Minibinder design against an archaeal DUF4440 domain-containing protein

The target is a DUF4440 domain-containing protein from a Nitrososphaeria archaeon.

Target sequence: MRLWRRSRGGSLRETLGWSARWSSLKTSDRRGGGLGGGSEEREALEAILDVYEAMRAKDSERLISRHVKSGYSLFNDAPPYELLQDEDALRLKLSLMSQVQDLSYSVKEQGVEVLGDVAIVLYELEMSGLLVYQYRFEGSRWIRSARCTAVLKKEEGVWRIAHEHFSAPYPTRSST

Starting binder sequence: RVRVELDDDDLSVERLADALQRLSDAAGDLTDEEQRFRSAVAYSIIYAGAASDPDRKRRSLRAAAEEIREFQDFLQ

The two are predicted to dock like this:
């Protein structure tokens, strides 16, 4: 039942893009807060960035390791917009990771607040890649622009995502 | 334009993906707005494929089918 039994280290191939995004956060955002100071806010943001890097690198253990051991939930920015919980919520991310090739991402942090062992990370997400269904070679461009409120919990010294709410930054079709 | 027929009693991720691909192929170059719509439809199909609960999977497949029908109309 539980999904996080293995983990792997990250990829260094994206260091330039990672460094640029990190540098932008350092220069443009001084809103870090809470009792943990700058290092806790940085570590919470790192957990978010680690997810997208894991998706790009196809590292399922790394992806899973950044979510709470149980109780992860998600409101998605695409229909049917219902709450996904536990295994289904993680399976959506794993399915997206496996079906989008050449994934690129950009995270623009808007705020980090640490409240003891809980953190709130607000960010804007851009993702793109080549969508391939069941290894058909007629891939199409896939793009996603979203805003996220992420709630993280520190478990055993590790910041892990407990809940995410994604919304589109522009109107989309309503679900049926 | 190409039209697709989707039977709500015979839906699968493969049938939905095939329908979306057929509409995309027929449409050719998409506008930015059409590309975003297609991307959201594709994500809904992935959503349905990820569902493990049978009732949620059925609802999600039907929701994705409706998104495909809406995308088809949008391309008109």
């Amino acid at each position: 039942m539980r999904l996080w039994r293995r983990s792997r280290g990250g990829s260094l191939r994206e260091t330039l893009g990672w460094s640029a995004r990190w540098s932008s956060l350092k220069t443009s955002d001084r809103r870090g807060g809470g009792l943990g100071g700058g290092s806790e806010e940085r570590e919470a943001l790192e957990a978010i960035l680690d997810v997208y890097e894991a998706m790009r690198a196809k590292d399922s253990e790394r992806l899973i390791s950044r979510h709470v051991k149980s109780g992860y939930s998600l409101f998605n920015d695409a229909p049917p917009y219902e709450l996904l919980q536990d295994e289904d919520a993680l399976r959506l991310k794993l399915s997206l990771m496996s079906q989008v090739q050449d994934l690129s991402y950009s995270v623009k942090e808007q705020g980090v607040e640490v409240l003891g062992d809980v953190a709130i990370v607000l960010y804007e997400l851009e993702m793109s890649g080549l969508l391939v269904y069941q290894y058909r070679f007629e891939g199409s461009r896939w793009i996603r622009s979203a805003r996220c409120t992420a709630v993280l919990k520190k478990e055993e010294g590790v910041w892990r995502i407990a809940h995410e709410h994604f919304s589109a930054p522009y109107p989309t079709r309503s679900s049926t | 334009r190409v039209r697709v027929e989707l039977d709500d009693d015979d839906l699968s991720v493969e049938r939905l993906a095939d329908a979306l691909q057929r509409l995309s192929d027929a449409a050719g170059d998409l506008t930015d707005e059409e590309q975003r719509f297609r991307s959201a439809v594709a994500y809904s199909i992935i959503y349905a494929g990820a569902a493990s609960d049978p009732d949620r999977k059925r609802r999600s497949l039907r929701a994705a089918a409706e998104e495909i029908r809406e995308f088809q109309d949008f391309l008109q």

All structures and effects described here are computed, and none comes from a binding measurement.

The first mutant changes the binder's arginine 56 to lysine. Arg56, on helix 3, forms salt bridges with the target's Glu82 and Asp88. By the model's reckoning, the mutant is a weaker binder than the working design, here the starting sequence. Lys56 holds Asp88 but loses Glu82, probably because its single amino group cannot span the acids as arginine's broad tip does.

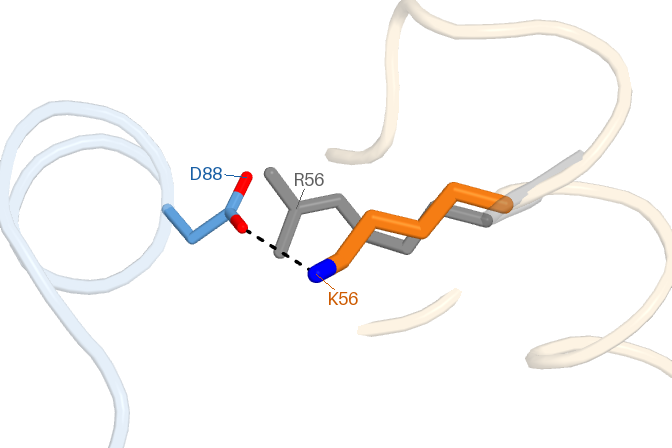
Arginine 56 to lysine beside target Asp88, with the old binder laid onto the new pose, the old side chain gray, the new one orange and target residues blue. Throughout, dashed lines are the polar contacts of just the one model drawn; the text follows the consensus of the predictions, so the two can differ.

On binder helix 2, tyrosine 43 goes to proline. Tyr43 lies against the target's Asn76, Ala78, Leu92, Leu96, Trp142 and Arg144. The swap is predicted to be detrimental to binding. Pro43 reaches only Trp142, and since proline lacks the backbone NH a helix needs, it may also distort this stretch.

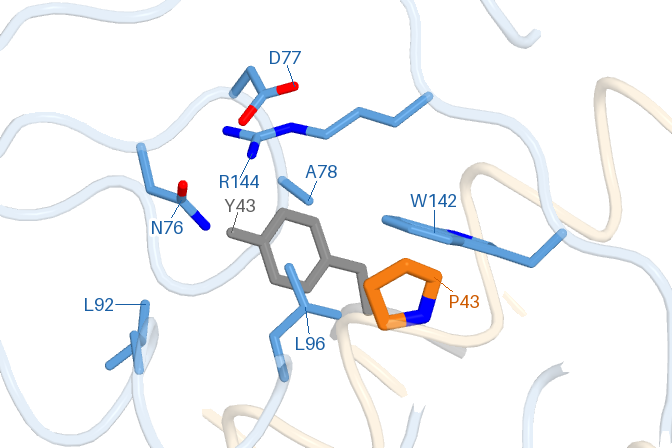
Tyrosine 43 to proline, with target Asn76, Ala78, Leu92, Leu96, Trp142 and Arg144.

On the same helix, serine 39 goes to valine. Ser39 nestles against the target's Trp142 and Ile143, hydrogen bonding to the former through its own backbone and to the backbone of the latter. If the binder takes on this swap, its predicted engagement is severely impaired. The model cannot place the mutant reliably. Valine has no hydroxyl, and its branched side chain may not fit so near the target strand.

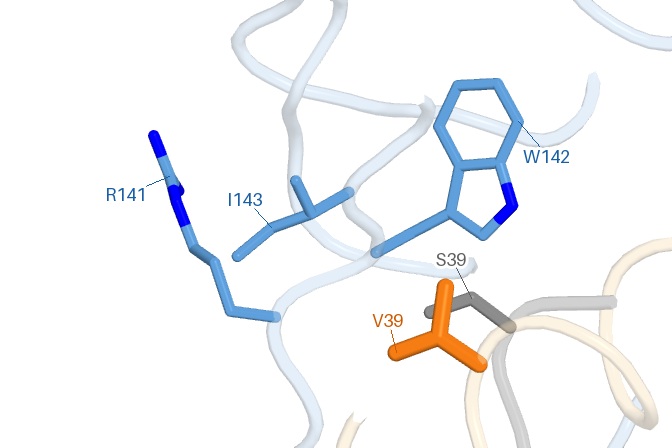
Serine 39 to valine, with target Arg141, Trp142 and Ile143.

Another mutant changes serine 39 to leucine, at the same contact with target Trp142 and Ile143. Its computed affinity sinks far below that of the working design. Again no dependable arrangement of the complex emerges, which suggests too little room for a larger, nonpolar group.

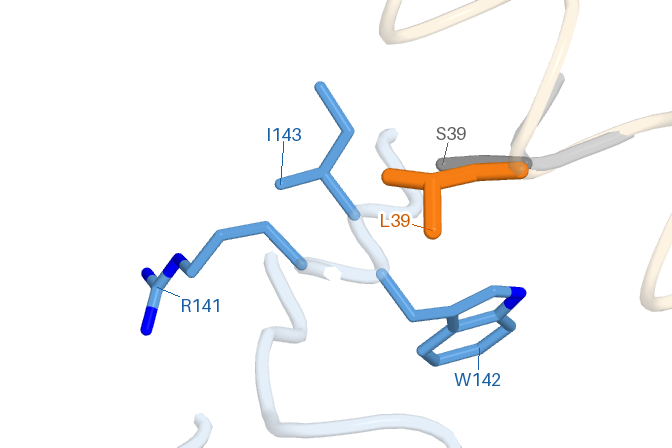
Serine 39 to leucine, laid onto the earlier design's pose, with target Arg141, Trp142 and Ile143.

Next, binder arginine 36 goes to lysine on helix 2, where Arg36 rests on the target's Ile143. In the model, the mutant appears to bind about as tightly as the working design. Lys36 keeps that contact, as befits a similarly long, positive side chain, and binder Val13 now meets target Tyr135 to no evident benefit.

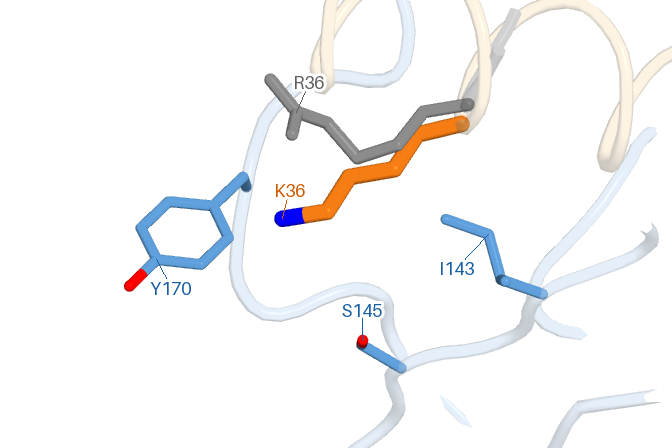
Arginine 36 to lysine, with target Ile143, Ser145 and Tyr170.

The following swap is serine 39 to asparagine, where the serine hydrogen bonds with target Trp142 and Ile143. The model rates this mutant a much weaker binder than the working design. Asn39 retains those bonds, yet it loses its packing against Ile143, as do binder Gln35 and Arg36. Polarity alone is apparently not enough, and the extra bulk may push the helix away.

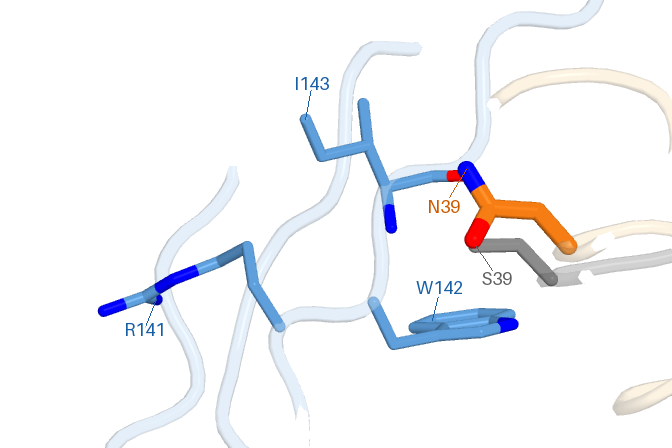
Serine 39 to asparagine, with target Arg141, Trp142 and Ile143.

Binder tyrosine 43 then goes to asparagine, replacing the ring that touches target Leu92, Leu96, Trp142 and their neighbors. The swap is predicted to be roughly neutral for binding. Asn43 contacts only Trp142, but hydrogen bonds to it. The ring thus seems dispensable, and proline's cost more likely comes from its backbone or its inability to donate such a bond.

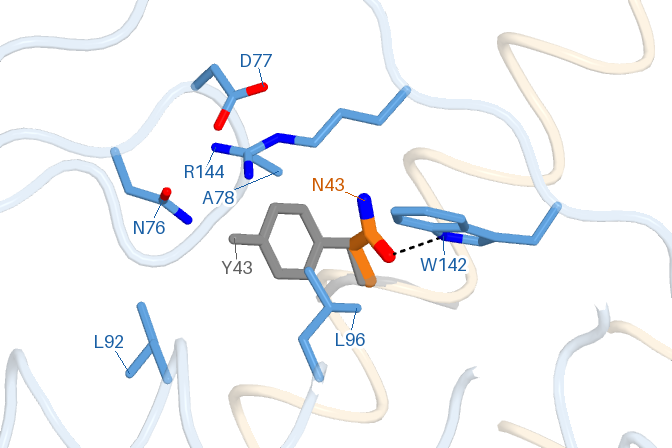
Tyrosine 43 to asparagine, with target Asn76, Ala78, Leu92, Leu96, Trp142 and Arg144.

Further along binder helix 2, alanine 50 goes to lysine. Ala50 sits against the target's Arg91 and hydrogen bonds to it through its own backbone. With this swap, engagement is expected to be badly impaired. Lys50 keeps both interactions, but binder Ser44 loses its bond to the backbone of target Pro79, and other contacts shift. A long, positive side chain beside Arg91 may bring repulsion or crowding.

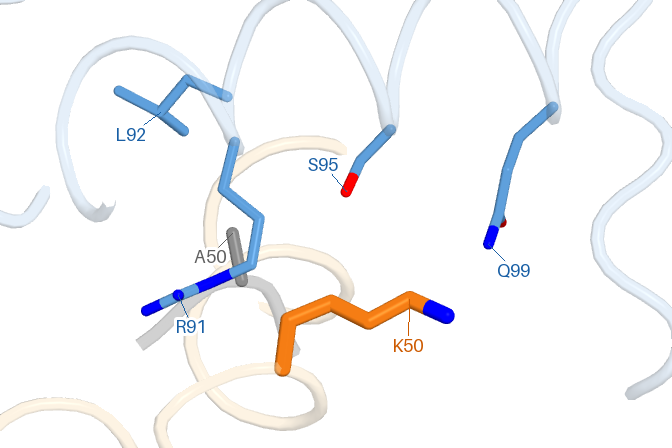
Alanine 50 to lysine, with target Arg91, Leu92, Ser95 and Gln99.

The next mutant changes binder arginine 36 to histidine, at the contact with target Ile143. Its predicted affinity stays about level with the working design's. His36 keeps Ile143, reaches target Tyr170 and hydrogen bonds to Ser145, while binder Ser44 loses its bond to target Pro79. The position seems tolerant, and added contacts need not mean a better design.

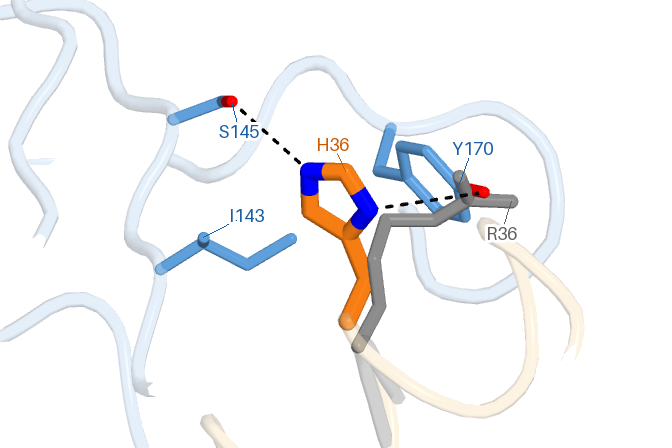
Arginine 36 to histidine, with target Ile143, Ser145 and Tyr170.

On binder helix 1, alanine 17 goes to tryptophan. Ala17 touches the target's Tyr133. With this swap, the modelled binder appears to hold the target more tightly, and the mutant becomes the working design. Trp17 lies against both Tyr133 and Leu131, probably burying hydrophobic surface that a methyl group cannot reach. Elsewhere, binder Arg36 gains a hydrogen bond to target Ser145, while binder Gln35 loses one to the backbone of target Arg141.

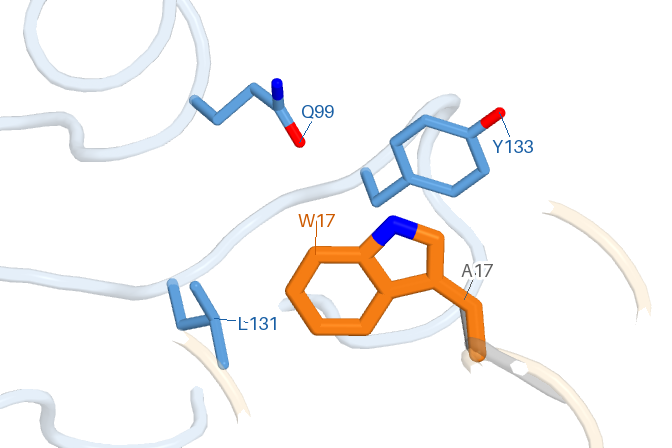
Alanine 17 to tryptophan, with target Gln99, Leu131 and Tyr133.

With Trp17 in place, binder serine 39 goes to tryptophan, where the serine is hydrogen bonded to target Trp142 and Ile143. By the model's reckoning, this is a far weaker binder than the working design. Trp39 spreads over target Arg141, Trp142 and Ile143, but the hydrogen bonds are gone. Every replacement tried here is larger than serine, so limited space is the likeliest common cause.

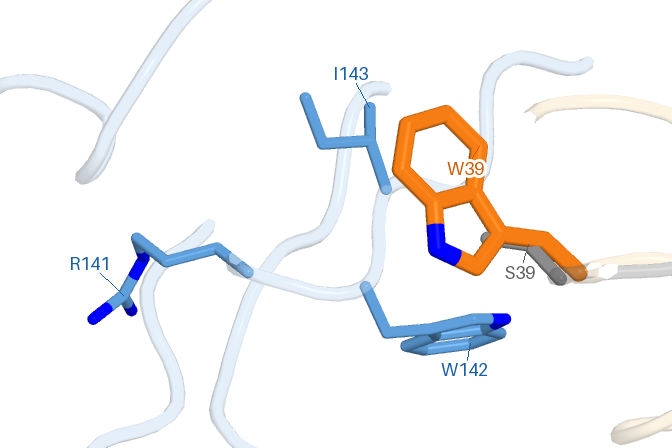
Serine 39 to tryptophan, with target Arg141, Trp142 and Ile143.

Next door on the binder, arginine 38 goes to tryptophan. Arg38 only grazes the target's Ser140 and Arg141. The swap is predicted to benefit binding, and it joins Trp17 in the working design. Trp38 settles against target Leu131, Tyr133, Ser140 and Trp142, a largely hydrophobic patch that probably suits a ring better than a charge. Target Arg141 also gains a salt bridge from binder Asp32 and recovers its bond with binder Gln35.

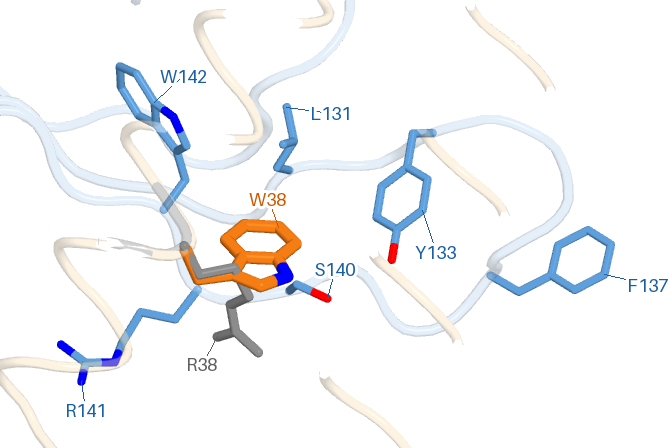
Arginine 38 to tryptophan, with target Leu131, Tyr133, Phe137, Ser140, Arg141 and Trp142.

Binder phenylalanine 37 then goes to glutamate. Phe37 leans on the target's Arg173. If the binder takes on this swap, its predicted engagement is essentially preserved, and the working design keeps Phe37. Glu37 forms a salt bridge with Arg173, while binder Arg36 loses its bond to target Ser145. Charge pairing and ring packing seem about equally useful against this arginine.

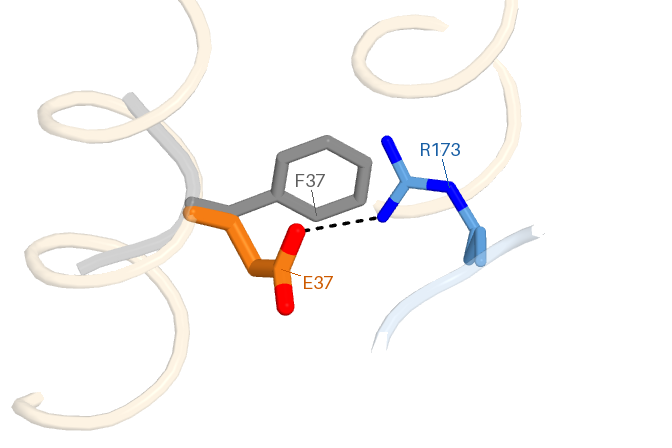
Phenylalanine 37 to glutamate, with target Arg173.

Another helix 2 mutant changes binder tyrosine 47 to asparagine. In the working design, Tyr47 contacts target Asn76, Pro80, Leu84 and Leu92 and hydrogen bonds to the backbone of Glu82. The mutant's computed affinity rises above the working design's, so the swap is carried forward. Asn47 still touches Pro80 and Leu92, and bonds instead to the backbone of Pro79. Binder Ser44 now rests on Pro79, though binder Tyr43 and Ala50 lose some contacts. The shorter side chain may seat the helix better against this target loop.

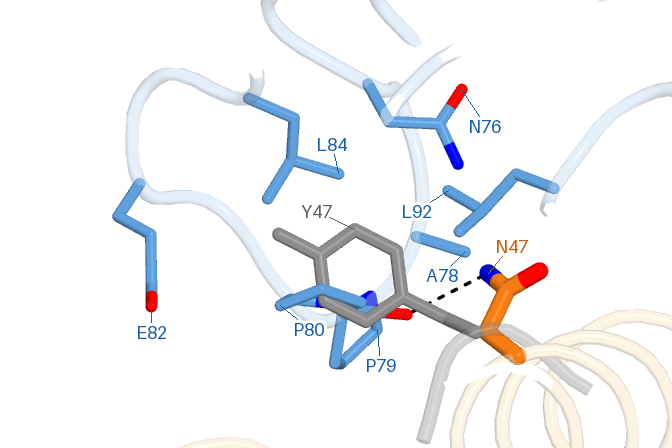
Tyrosine 47 to asparagine, with target Asn76, Ala78, Pro79, Pro80, Glu82, Leu84 and Leu92.

Also on binder helix 2, glutamate 33 goes to histidine. Glu33 has no consistent contact with the target. In the model, the mutant appears to bind about as tightly as the working design, and it is not kept. His33 merely brushes target Pro171, Thr172 and Arg173, probably too lightly to matter, and contacts around binder Tyr43 and Asn47 reshuffle.

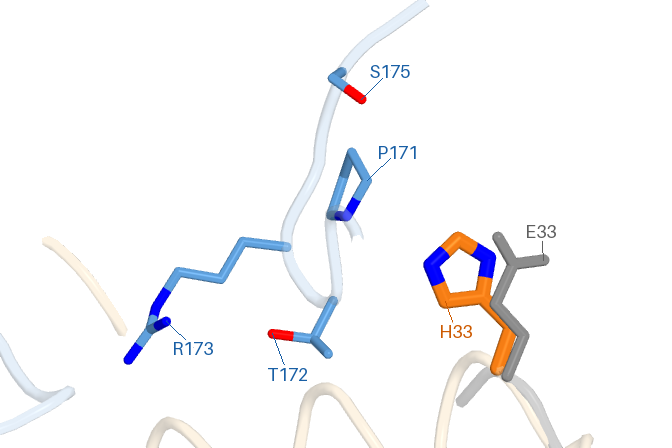
Glutamate 33 to histidine, with target Pro171, Thr172, Arg173 and Ser175.

On binder helix 3, glutamate 70 goes to leucine. Glu70 starts out in a salt bridge with target Arg173, but in the working design only skims it. The model rates the mutant about as good a binder as the working design, which stays unchanged. Leu70 finds no lasting partner on the target, and there is apparently little here to lose.

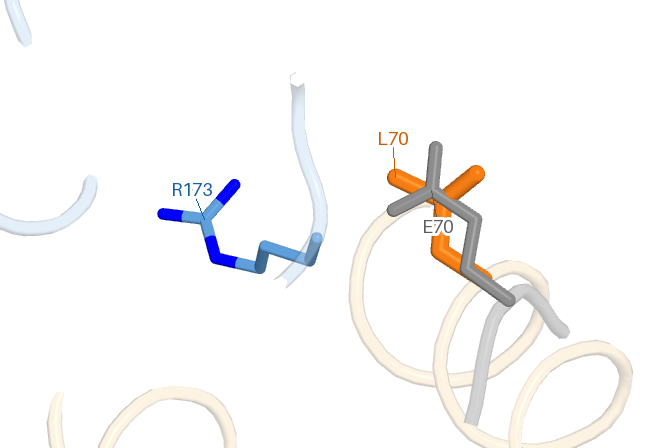
Glutamate 70 to leucine, with target Arg173.

The best design overall combines alanine 17 to tryptophan, arginine 38 to tryptophan and tyrosine 47 to asparagine. It is predicted to bind far better than the starting binder, with a confidently modelled interface.

Final binder sequence: RVRVELDDDDLSVERLWDALQRLSDAAGDLTDEEQRFWSAVAYSIINAGAASDPDRKRRSLRAAAEEIREFQDFLQ

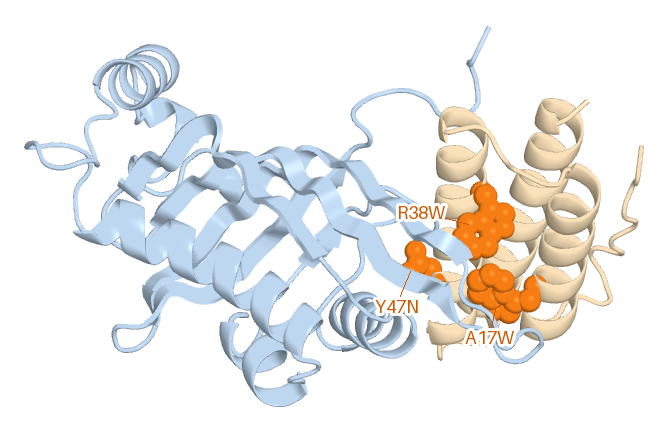
The whole final complex, with the target pale blue, the binder pale orange and side chains that differ from the start as orange spheres.

The predictions favor a binder that lays helix 2 against the target's Arg141 to Ile143 strand and its Pro79 loop. They favor tryptophans at binder positions 17 and 38 to cover the patch around target Leu131, Tyr133 and Trp142, and a small serine at 39 to hydrogen bond with the strand. Asparagine is preferred to tyrosine at 47, where it bonds to the backbone of target Pro79. Alanine is preferred to lysine at 50, beside target Arg91, and arginine to lysine at 56, where it pairs with target Glu82 and Asp88.

Binder positions 33, 36, 37 and 70 tolerate the swaps tried, and 43 accepts tyrosine or asparagine. The predictions argue against proline at 43, and most strongly against a long, positive side chain at 50 or anything bulkier than serine at 39.